# Designing a minibinder against a Roseobacter MarR regulator

A proline lodged in a helix is the most distinctive residue of this site, offering a nonpolar ring close to several basic side chains. It belongs to our target, a MarR family winged helix-turn-helix transcriptional regulator from Roseobacter.

Target sequence: MKPTTTDKDGHLRLQDQVCFSLYSASRMVTKAHGLLLKELGVTYPQYLALLMLWEQDGILVSEIAAALEIDAGTATPLMQRLEKLGLVERVRCDQDERRVRVYLTALGKASYDKALSVPDGLGEAMGLDPENARRLVAEMQMIKAQITKWLDPEQT

Starting binder, 65 residues: EKITLEQAFNVAQFVLDEYDLSYDKEIAAASASDMFNDAIKEAETEEAKEVLKLGKEIFEILRDQ

Modelled complex:
Amino acid sequence: MKPTTTDKDGHLRLQDQVCFSLYSASRMVTKAHGLLLKELGVTYPQYLALLMLWEQDGILVSEIAAALEIDAGTATPLMQRLEKLGLVERVRCDQDERRVRVYLTALGKASYDKALSVPDGLGEAMGLDPENARRLVAEMQMIKAQITKWLDPEQT
Amino acid sequence: EKITLEQAFNVAQFVLDEYDLSYDKEIAAASASDMFNDAIKEAETEEAKEVLKLGKEIFEILRDQ
Repeated sequence: MKPTTTDKDGHLRLQDQVCFSLYSASRMVTKAHGLLLKELGVTYPQYLALLMLWEQDGILVSEIAAALEIDAGTATPLMQRLEKLGLVERVRCDQDERRVRVYLTALGKASYDKALSVPDGLGEAMGLDPENARRLVAEMQMIKAQITKWLDPEQT
Repeated sequence: EKITLEQAFNVAQFVLDEYDLSYDKEIAAASASDMFNDAIKEAETEEAKEVLKLGKEIFEILRDQ
């Protein structure tokens, strides 16, 4: 038995398209985070950067850019906004002045407490328990890895 | 440090998307304004600066609706 929601004719339908489903769900999840992040006073990308810093302080702006899949020209003003909010401090490395590390301020560290409810709120909004959320993350990571390999297997 | 012309387009797209997708428009507008202003200061060329200024004008139109 084939796993399809199409009728007997095999007509292409928008609701059956994996790519549109990913696109649509991503936009909805981002909006849901915006509501949940009100207490922190940050946007969703700013929250993602904070997640990295709460896990490991003092990481490079370039490492944040890579993890968030944005270029350096975007990562810098994003970090400058967090710095203006008093949540982080940007520190230029002594050995390479082009390398900038980002450190949480005392306020940035304290903001973690306000974020503790965000994962549970998102899980409720999406109808996902933690186990299904972990599985979904793993599936998304596998899809990205396979497409990355397909697009640029050796690049030589 | 300096934002190239190509990066200026990416910044403008990112900030406009961030604003569009944010549920709390007051927080998002404050963020967008700061990010555009900071990016304009870091523009490498006059062309990059003009792209960022155009993006900021688009944001301001969207905000004021």

All structures and binding outcomes here come from computation, and none has been measured.

That proline, Pro77, lies against the binder's helix 2, which also reaches target Gln80, Arg81 and Lys84. Helix 1 runs from target Gly73 past Pro45 to Arg27. Each design mutates the running best, initially the starting binder, and is compared with it.

## Design 1: I3Y+V11S+E18W+I27N

If I3Y+V11S+E18W+I27N is introduced, predicted binding is far worse. In the starting binder, Ile3 grazes target Gly73, Val11 rests on Gly73 and Thr74, Glu18 hydrogen-bonds to Thr43, and Ile27 covers Gly41 and Val42. The variant cannot be placed reliably. Lost nonpolar packing and a bulky tryptophan are both plausible causes, and we keep the starting binder.

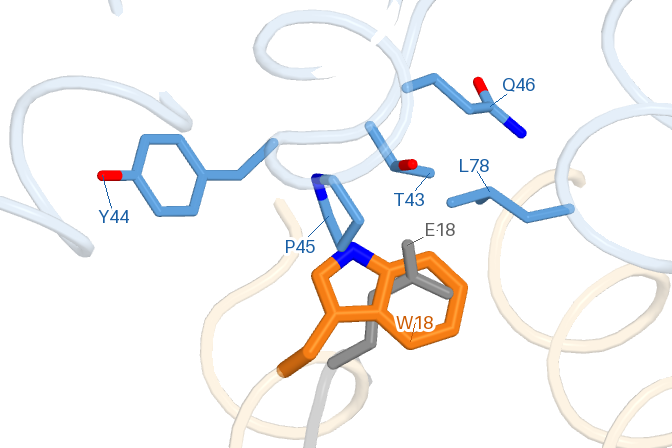
E18W beside target Thr43 and Pro45, with the old side chain gray, the new one orange and target residues blue. Only one of the repeated predictions is pictured each time, with dashes for its possible hydrogen bonds; the text follows the consensus of the predictions, so the two can differ.

## Design 2: D38S

The D38S variant, modelled with the target, appears to bind more strongly. On helix 2, Asp38 only leans against target Gln80, whereas Ser38 hydrogen-bonds to it and also meets Pro77. A small, neutral hydroxyl probably fits beside the ring better than a carboxylate. This becomes the running best.

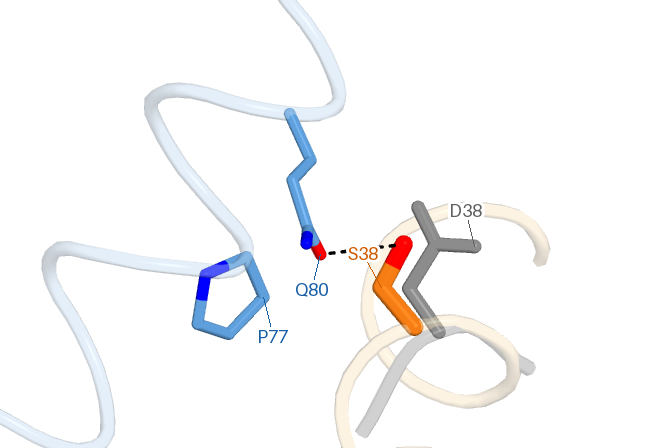
D38S with target Pro77 and Gln80.

## Design 3: E42L

Once E42L is made, the binder is predicted to hold the target more tightly. Glu42, a turn further along helix 2, hardly reaches target Gln80. Leu42 settles onto Thr76 and Pro77, whose methyl group and ring should suit a hydrophobic partner. Binder Asp24 also gains a salt bridge to target Lys38. We carry E42L forward with D38S.

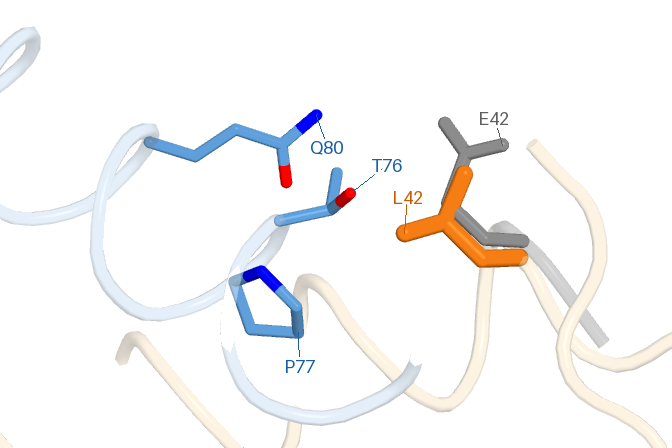
E42L with target Thr76, Pro77 and Gln80.

## Design 4: E57K

For predicted binding, E57K is inconsequential. Neither side chain at this helix 3 position makes lasting contact with the target, which probably explains why a charge reversal is tolerated. The running best keeps Glu57.

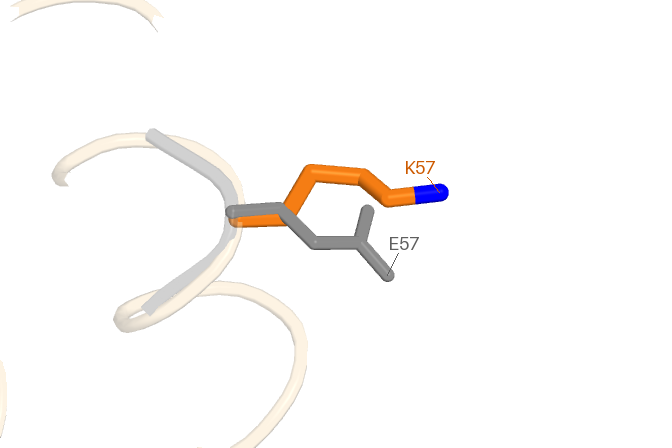
E57K, with no target residue near enough to draw.

## Design 5: L21N

If L21N is introduced, we expect essentially no change in binding. Like leucine, Asn21 on helix 1 lies against target Arg27 and Thr30, and it adds a hydrogen bond to the Arg27 backbone. That bond may simply offset the loss of hydrophobic surface. The running best is unchanged.

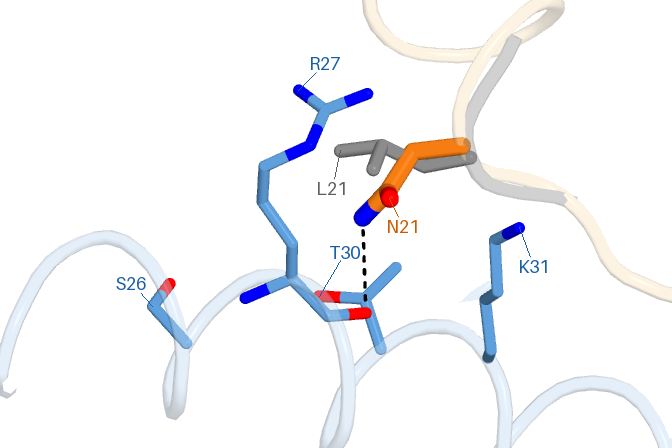
L21N with target Arg27 and Thr30.

## Design 6: E1R+Y23D+A30D+S31D

The modelled E1R+Y23D+A30D+S31D variant looks a much weaker binder. Binder position 31 trades its hydrogen bond to target Gln46 for a salt bridge to Arg81, while loop position 23 keeps Leu35 but loses Gly34. Positions 1 and 30 make little or no contact either way.

Elsewhere, binder Glu18 leaves target Thr43, and binder Phe14 leaves Ile70. A new salt bridge evidently need not compensate for disruption around it. We discard the set.

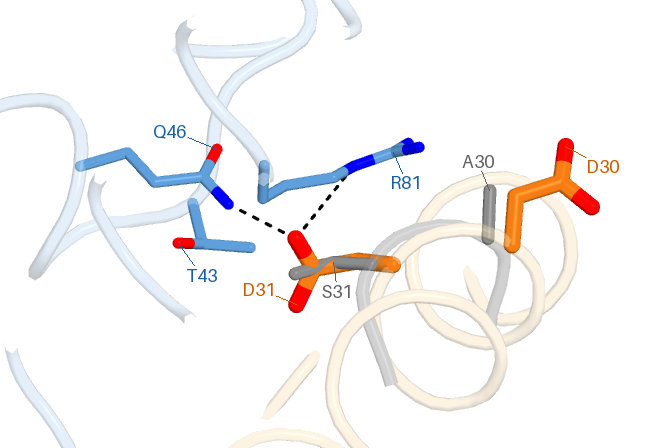
S31D and A30D with target Thr43, Gln46 and Arg81.

## Design 7: Q7W+N10F+L21F+S31D

With Q7W+N10F+L21F+S31D in place, predicted binding is far looser, and no dependable complex emerges. Aromatic rings replace binder Gln7 at target Gly73, Asn10 at Asp71, and Leu21 at Arg27 and Thr30. They may crowd helix 1, and the hydrogen bonds of Asn10 and Ser31 are also at risk. We cannot apportion the blame, and keep none of these mutations.

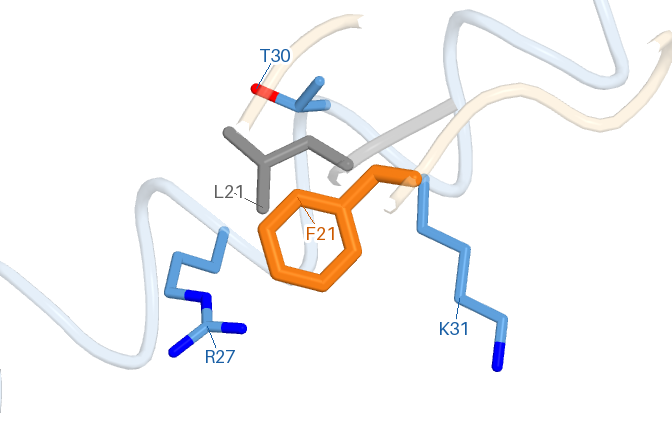
L21F with target Arg27, Thr30 and Lys31.

## Design 8: A39S

For computed binding, A39S makes little difference. Either residue on helix 2 only brushes target Pro77. Binder Leu42 slips off that proline and Asp24 loses its bridge to target Lys38, without apparent cost. Ala39 stays.

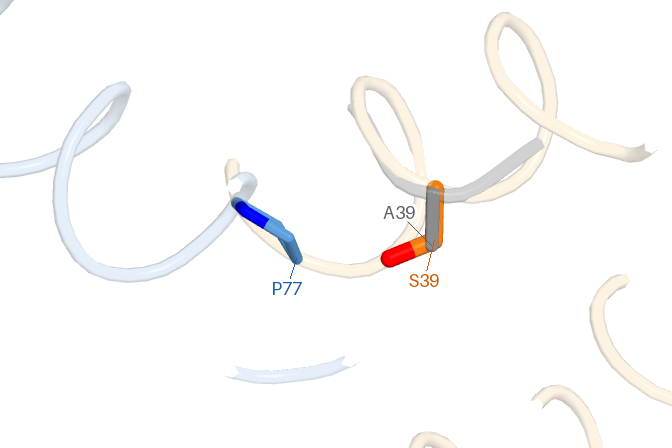
A39S with target Pro77.

## Design 9: E1R+E18D+L21Q+A28V

If we introduce E1R+E18D+L21Q+A28V, the prediction is severely impaired binding. The binder's shorter Asp18 still meets target Pro45 but loses the hydrogen bond to Thr43, and Gln21 scarcely reaches Arg27 and Thr30. Val28 gains contact with Thr43, while position 1 remains free. A loosened helix 1 is a reasonable explanation, since binder Asp17 also loses its bridge to Arg27. The running best stands.

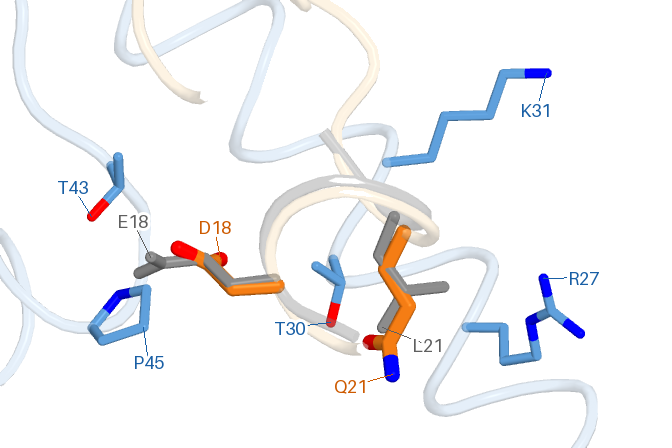
E18D and L21Q with target Arg27, Thr30, Thr43 and Pro45.

## Design 10: E18K

Modelled with the target, E18K appears a far weaker binder. Binder Glu18 hydrogen-bonds to target Thr43 and rests against Pro45, but the lysine variant finds no convincing placement. Lysine reverses the charge and cannot accept a hydrogen bond, which suggests that this spot needs an acceptor. We retain Glu18.

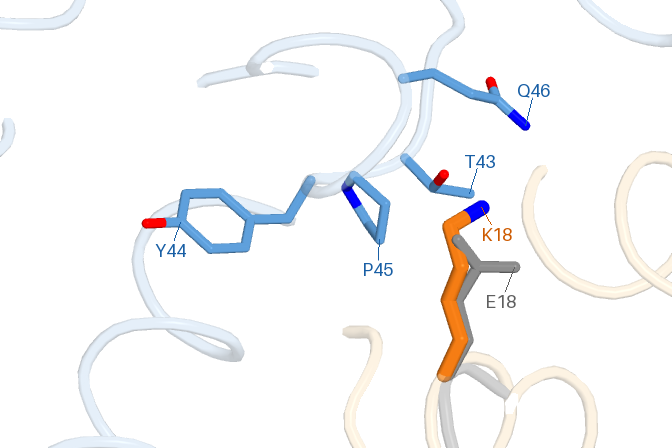
E18K laid onto the earlier design's pose, near target Thr43 and Pro45.

## Design 11: D17S

Once D17S is made, the binder is expected to bind about as before. Asp17 on helix 1 forms a salt bridge with target Arg27, whereas serine has no lasting partner. The bridge may be worth little, or a new contact between binder Tyr23 and target Lys31 may compensate. Asp17 stays.

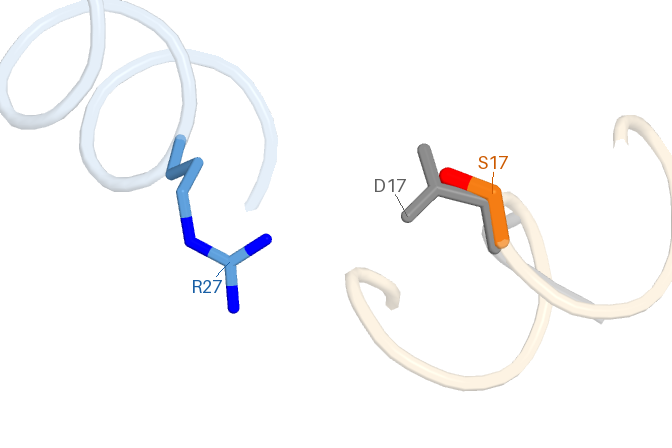
D17S with target Arg27.

## Design 12: A30V

For predicted binding, A30V is harmful. Both residues only skim target Arg81. Binder Asp24 loses its bridge to Lys38, but that also happens harmlessly with A39S, so the contacts do not explain the result. Perhaps β-branched valine sits poorly in helix 2. We keep Ala30.

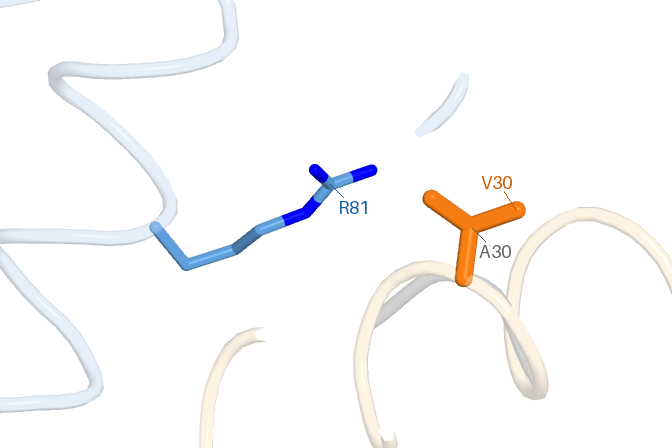
A30V with target Arg81.

## Design 13: T4S+F14H+L21N+L54Q

If T4S+F14H+L21N+L54Q is introduced, predicted binding improves. On helix 1, Phe14 touches target Pro45, Ile70 and Thr74, while the smaller, more polar His14 keeps only Thr74. Asn21 again bonds to the Arg27 backbone, though it leaves Thr30. Positions 4 and 54 have no steady partners before or after.

Elsewhere, binder Glu1 gains target Thr76 and Tyr23 gains Lys31, while binder Asp20 and Asp24 lose salt bridges. These contacts offer no clear explanation. L21N alone is neutral, and the other mutations are not tested separately, so the credit belongs to the set, which joins the running best.

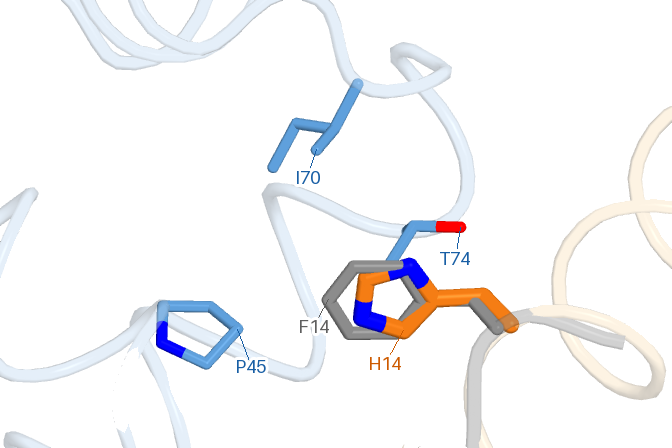
F14H with target Pro45, Ile70 and Thr74.

## Design 14: M35W

The modelled M35W variant seems a much weaker binder. Met35 on helix 2 nestles against target Pro77 and Leu78, and with tryptophan no reliable complex is found. A flexible nonpolar chain probably fits where a broad, rigid indole cannot. Met35 stays.

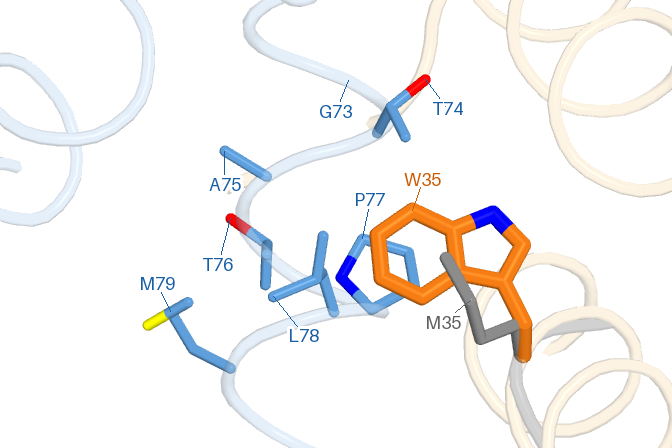
M35W laid onto the earlier design's pose, near target Thr74, Pro77 and Leu78.

## Design 15: D34K

With D34K in place, the binder is predicted to bind far more loosely. Asp34 on helix 2 forms salt bridges with target Arg81 and Lys84. Lysine would bring positive charge to this basic patch, and repulsion likely explains why the variant has no trustworthy bound arrangement. We retain Asp34.

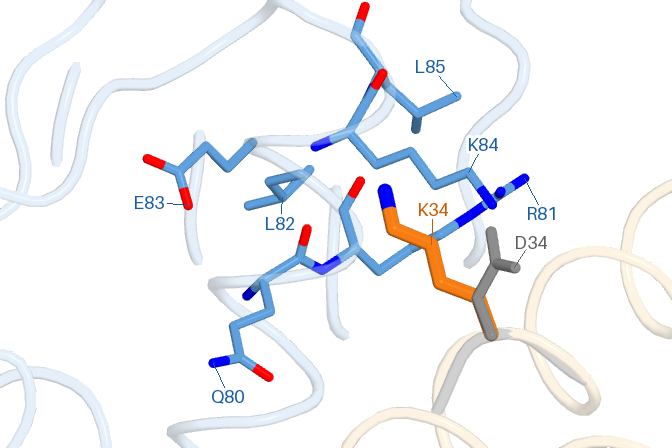
D34K laid onto the earlier design's pose, near target Arg81 and Lys84.

## Design 16: Q7Y

For computed binding, Q7Y is detrimental. Gln7 on helix 1 lies against target Gly73, and tyrosine keeps that contact while adding Asp71. Contacts alone do not explain the decline, although a ring might shield that carboxylate from water at some cost. Gln7 stays.

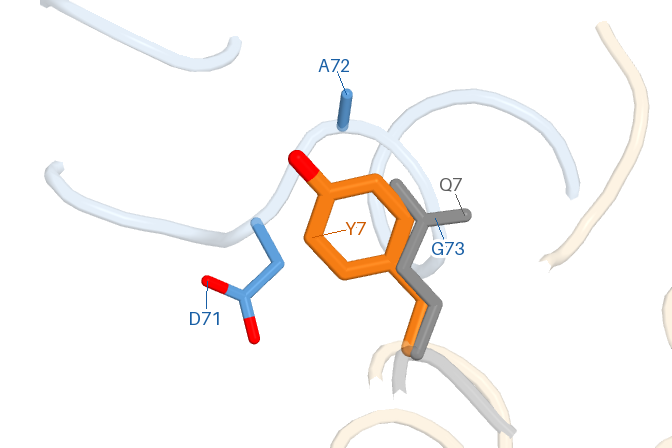
Q7Y with target Asp71, Ala72 and Gly73.

## Design 17: D17F+E18D+D20E+Y23W

If we make D17F+E18D+D20E+Y23W, predicted binding falls sharply. Binder Phe17 meets target Arg27 without the former salt bridge. Asp18 keeps the Thr43 hydrogen bond this time, Trp23 keeps tyrosine's partners, and position 20 remains marginal.

Binder Asn21 gives up its bond to the Arg27 backbone and gains a backbone bond to Lys31, while Glu1 loses target Thr76 and Arg90. This suggests a shifted binder, but identifies no single cause. The running best stands.

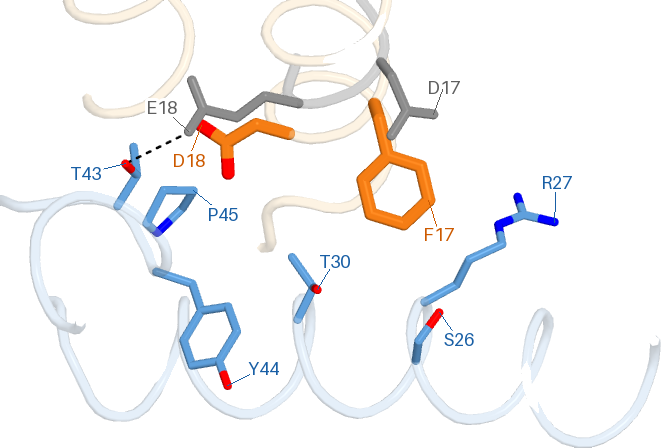
E18D and D17F with target Arg27, Thr43 and Pro45.

## Design 18: N10K+E18D+M35E+A39E

In the model, N10K+E18D+M35E+A39E appears a far weaker binder, with no credible position on the target. It alters binder Asn10 and Glu18, which hydrogen-bond to target Asp71 and Thr43 respectively. It also puts acids at positions 35 and 39, near the nonpolar Pro77. Either change could be costly, and we discard the set.

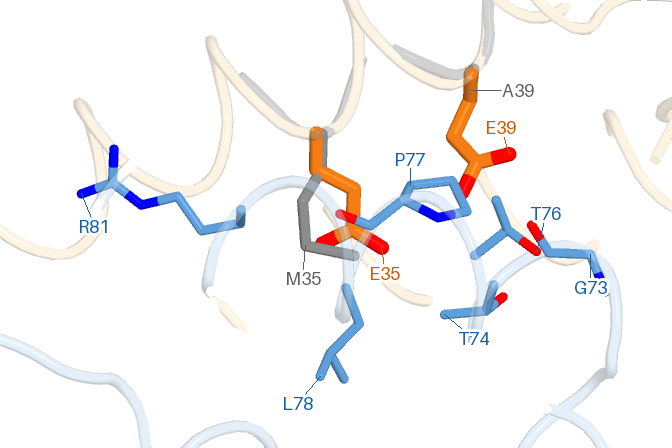
M35E and A39E laid onto the earlier design's pose, near target Pro77 and Leu78.

## Design 19: A30G

Once A30G is made, predicted binding is much as before. Glycine, like alanine, hardly meets target Arg81. The methyl group seems dispensable, even though the larger valine is unfavorable here. The running best keeps Ala30.

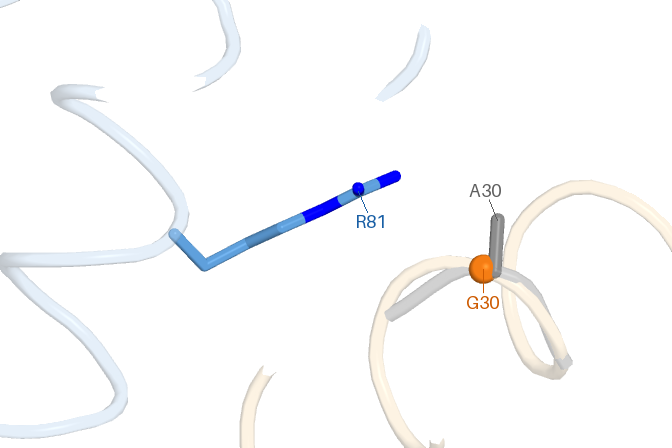
A30G with target Arg81.

## What this target wants from a binder

The overall best is design 13, which carries T4S+F14H+L21N+D38S+E42L+L54Q. Its interface is confidently modelled, and its predicted binding is far better than the starting binder's.

Final sequence: EKISLEQAFNVAQHVLDEYDNSYDKEIAAASASDMFNSAIKLAETEEAKEVLKQGKEIFEILRDQ

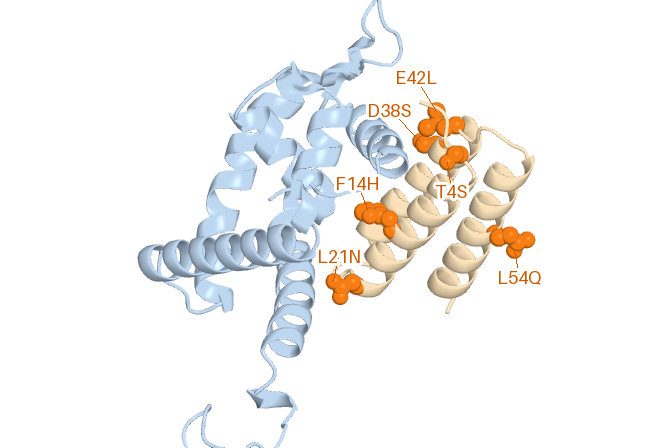
The final complex, with the target pale blue, the binder pale orange and side chains that differ from the start as orange spheres.

On helix 2, the predictions favor an acid at position 34 facing target Arg81 and Lys84. Around target Pro77, they favor flexible Met35, small Ser38 bonding to Gln80, and hydrophobic Leu42 reaching Thr76. D38S and E42L are the only gains traced to individual mutations.

On helix 1, they favor Glu18 as a hydrogen-bond acceptor for target Thr43. Every design that replaces it fares far worse, though only lysine is tested alone. His14 and Asn21 are favored as part of a set. Binder Asn10, Val11, Tyr23, Ile27 and Ser31 also line the interface, but their individual importance is untested.

The predictions argue against lysine at binder positions 18 and 34, large aromatic rings at 7 and 35, and valine at 30. Across this site, they favor side chains that match the local charge and space over those that simply add bulk.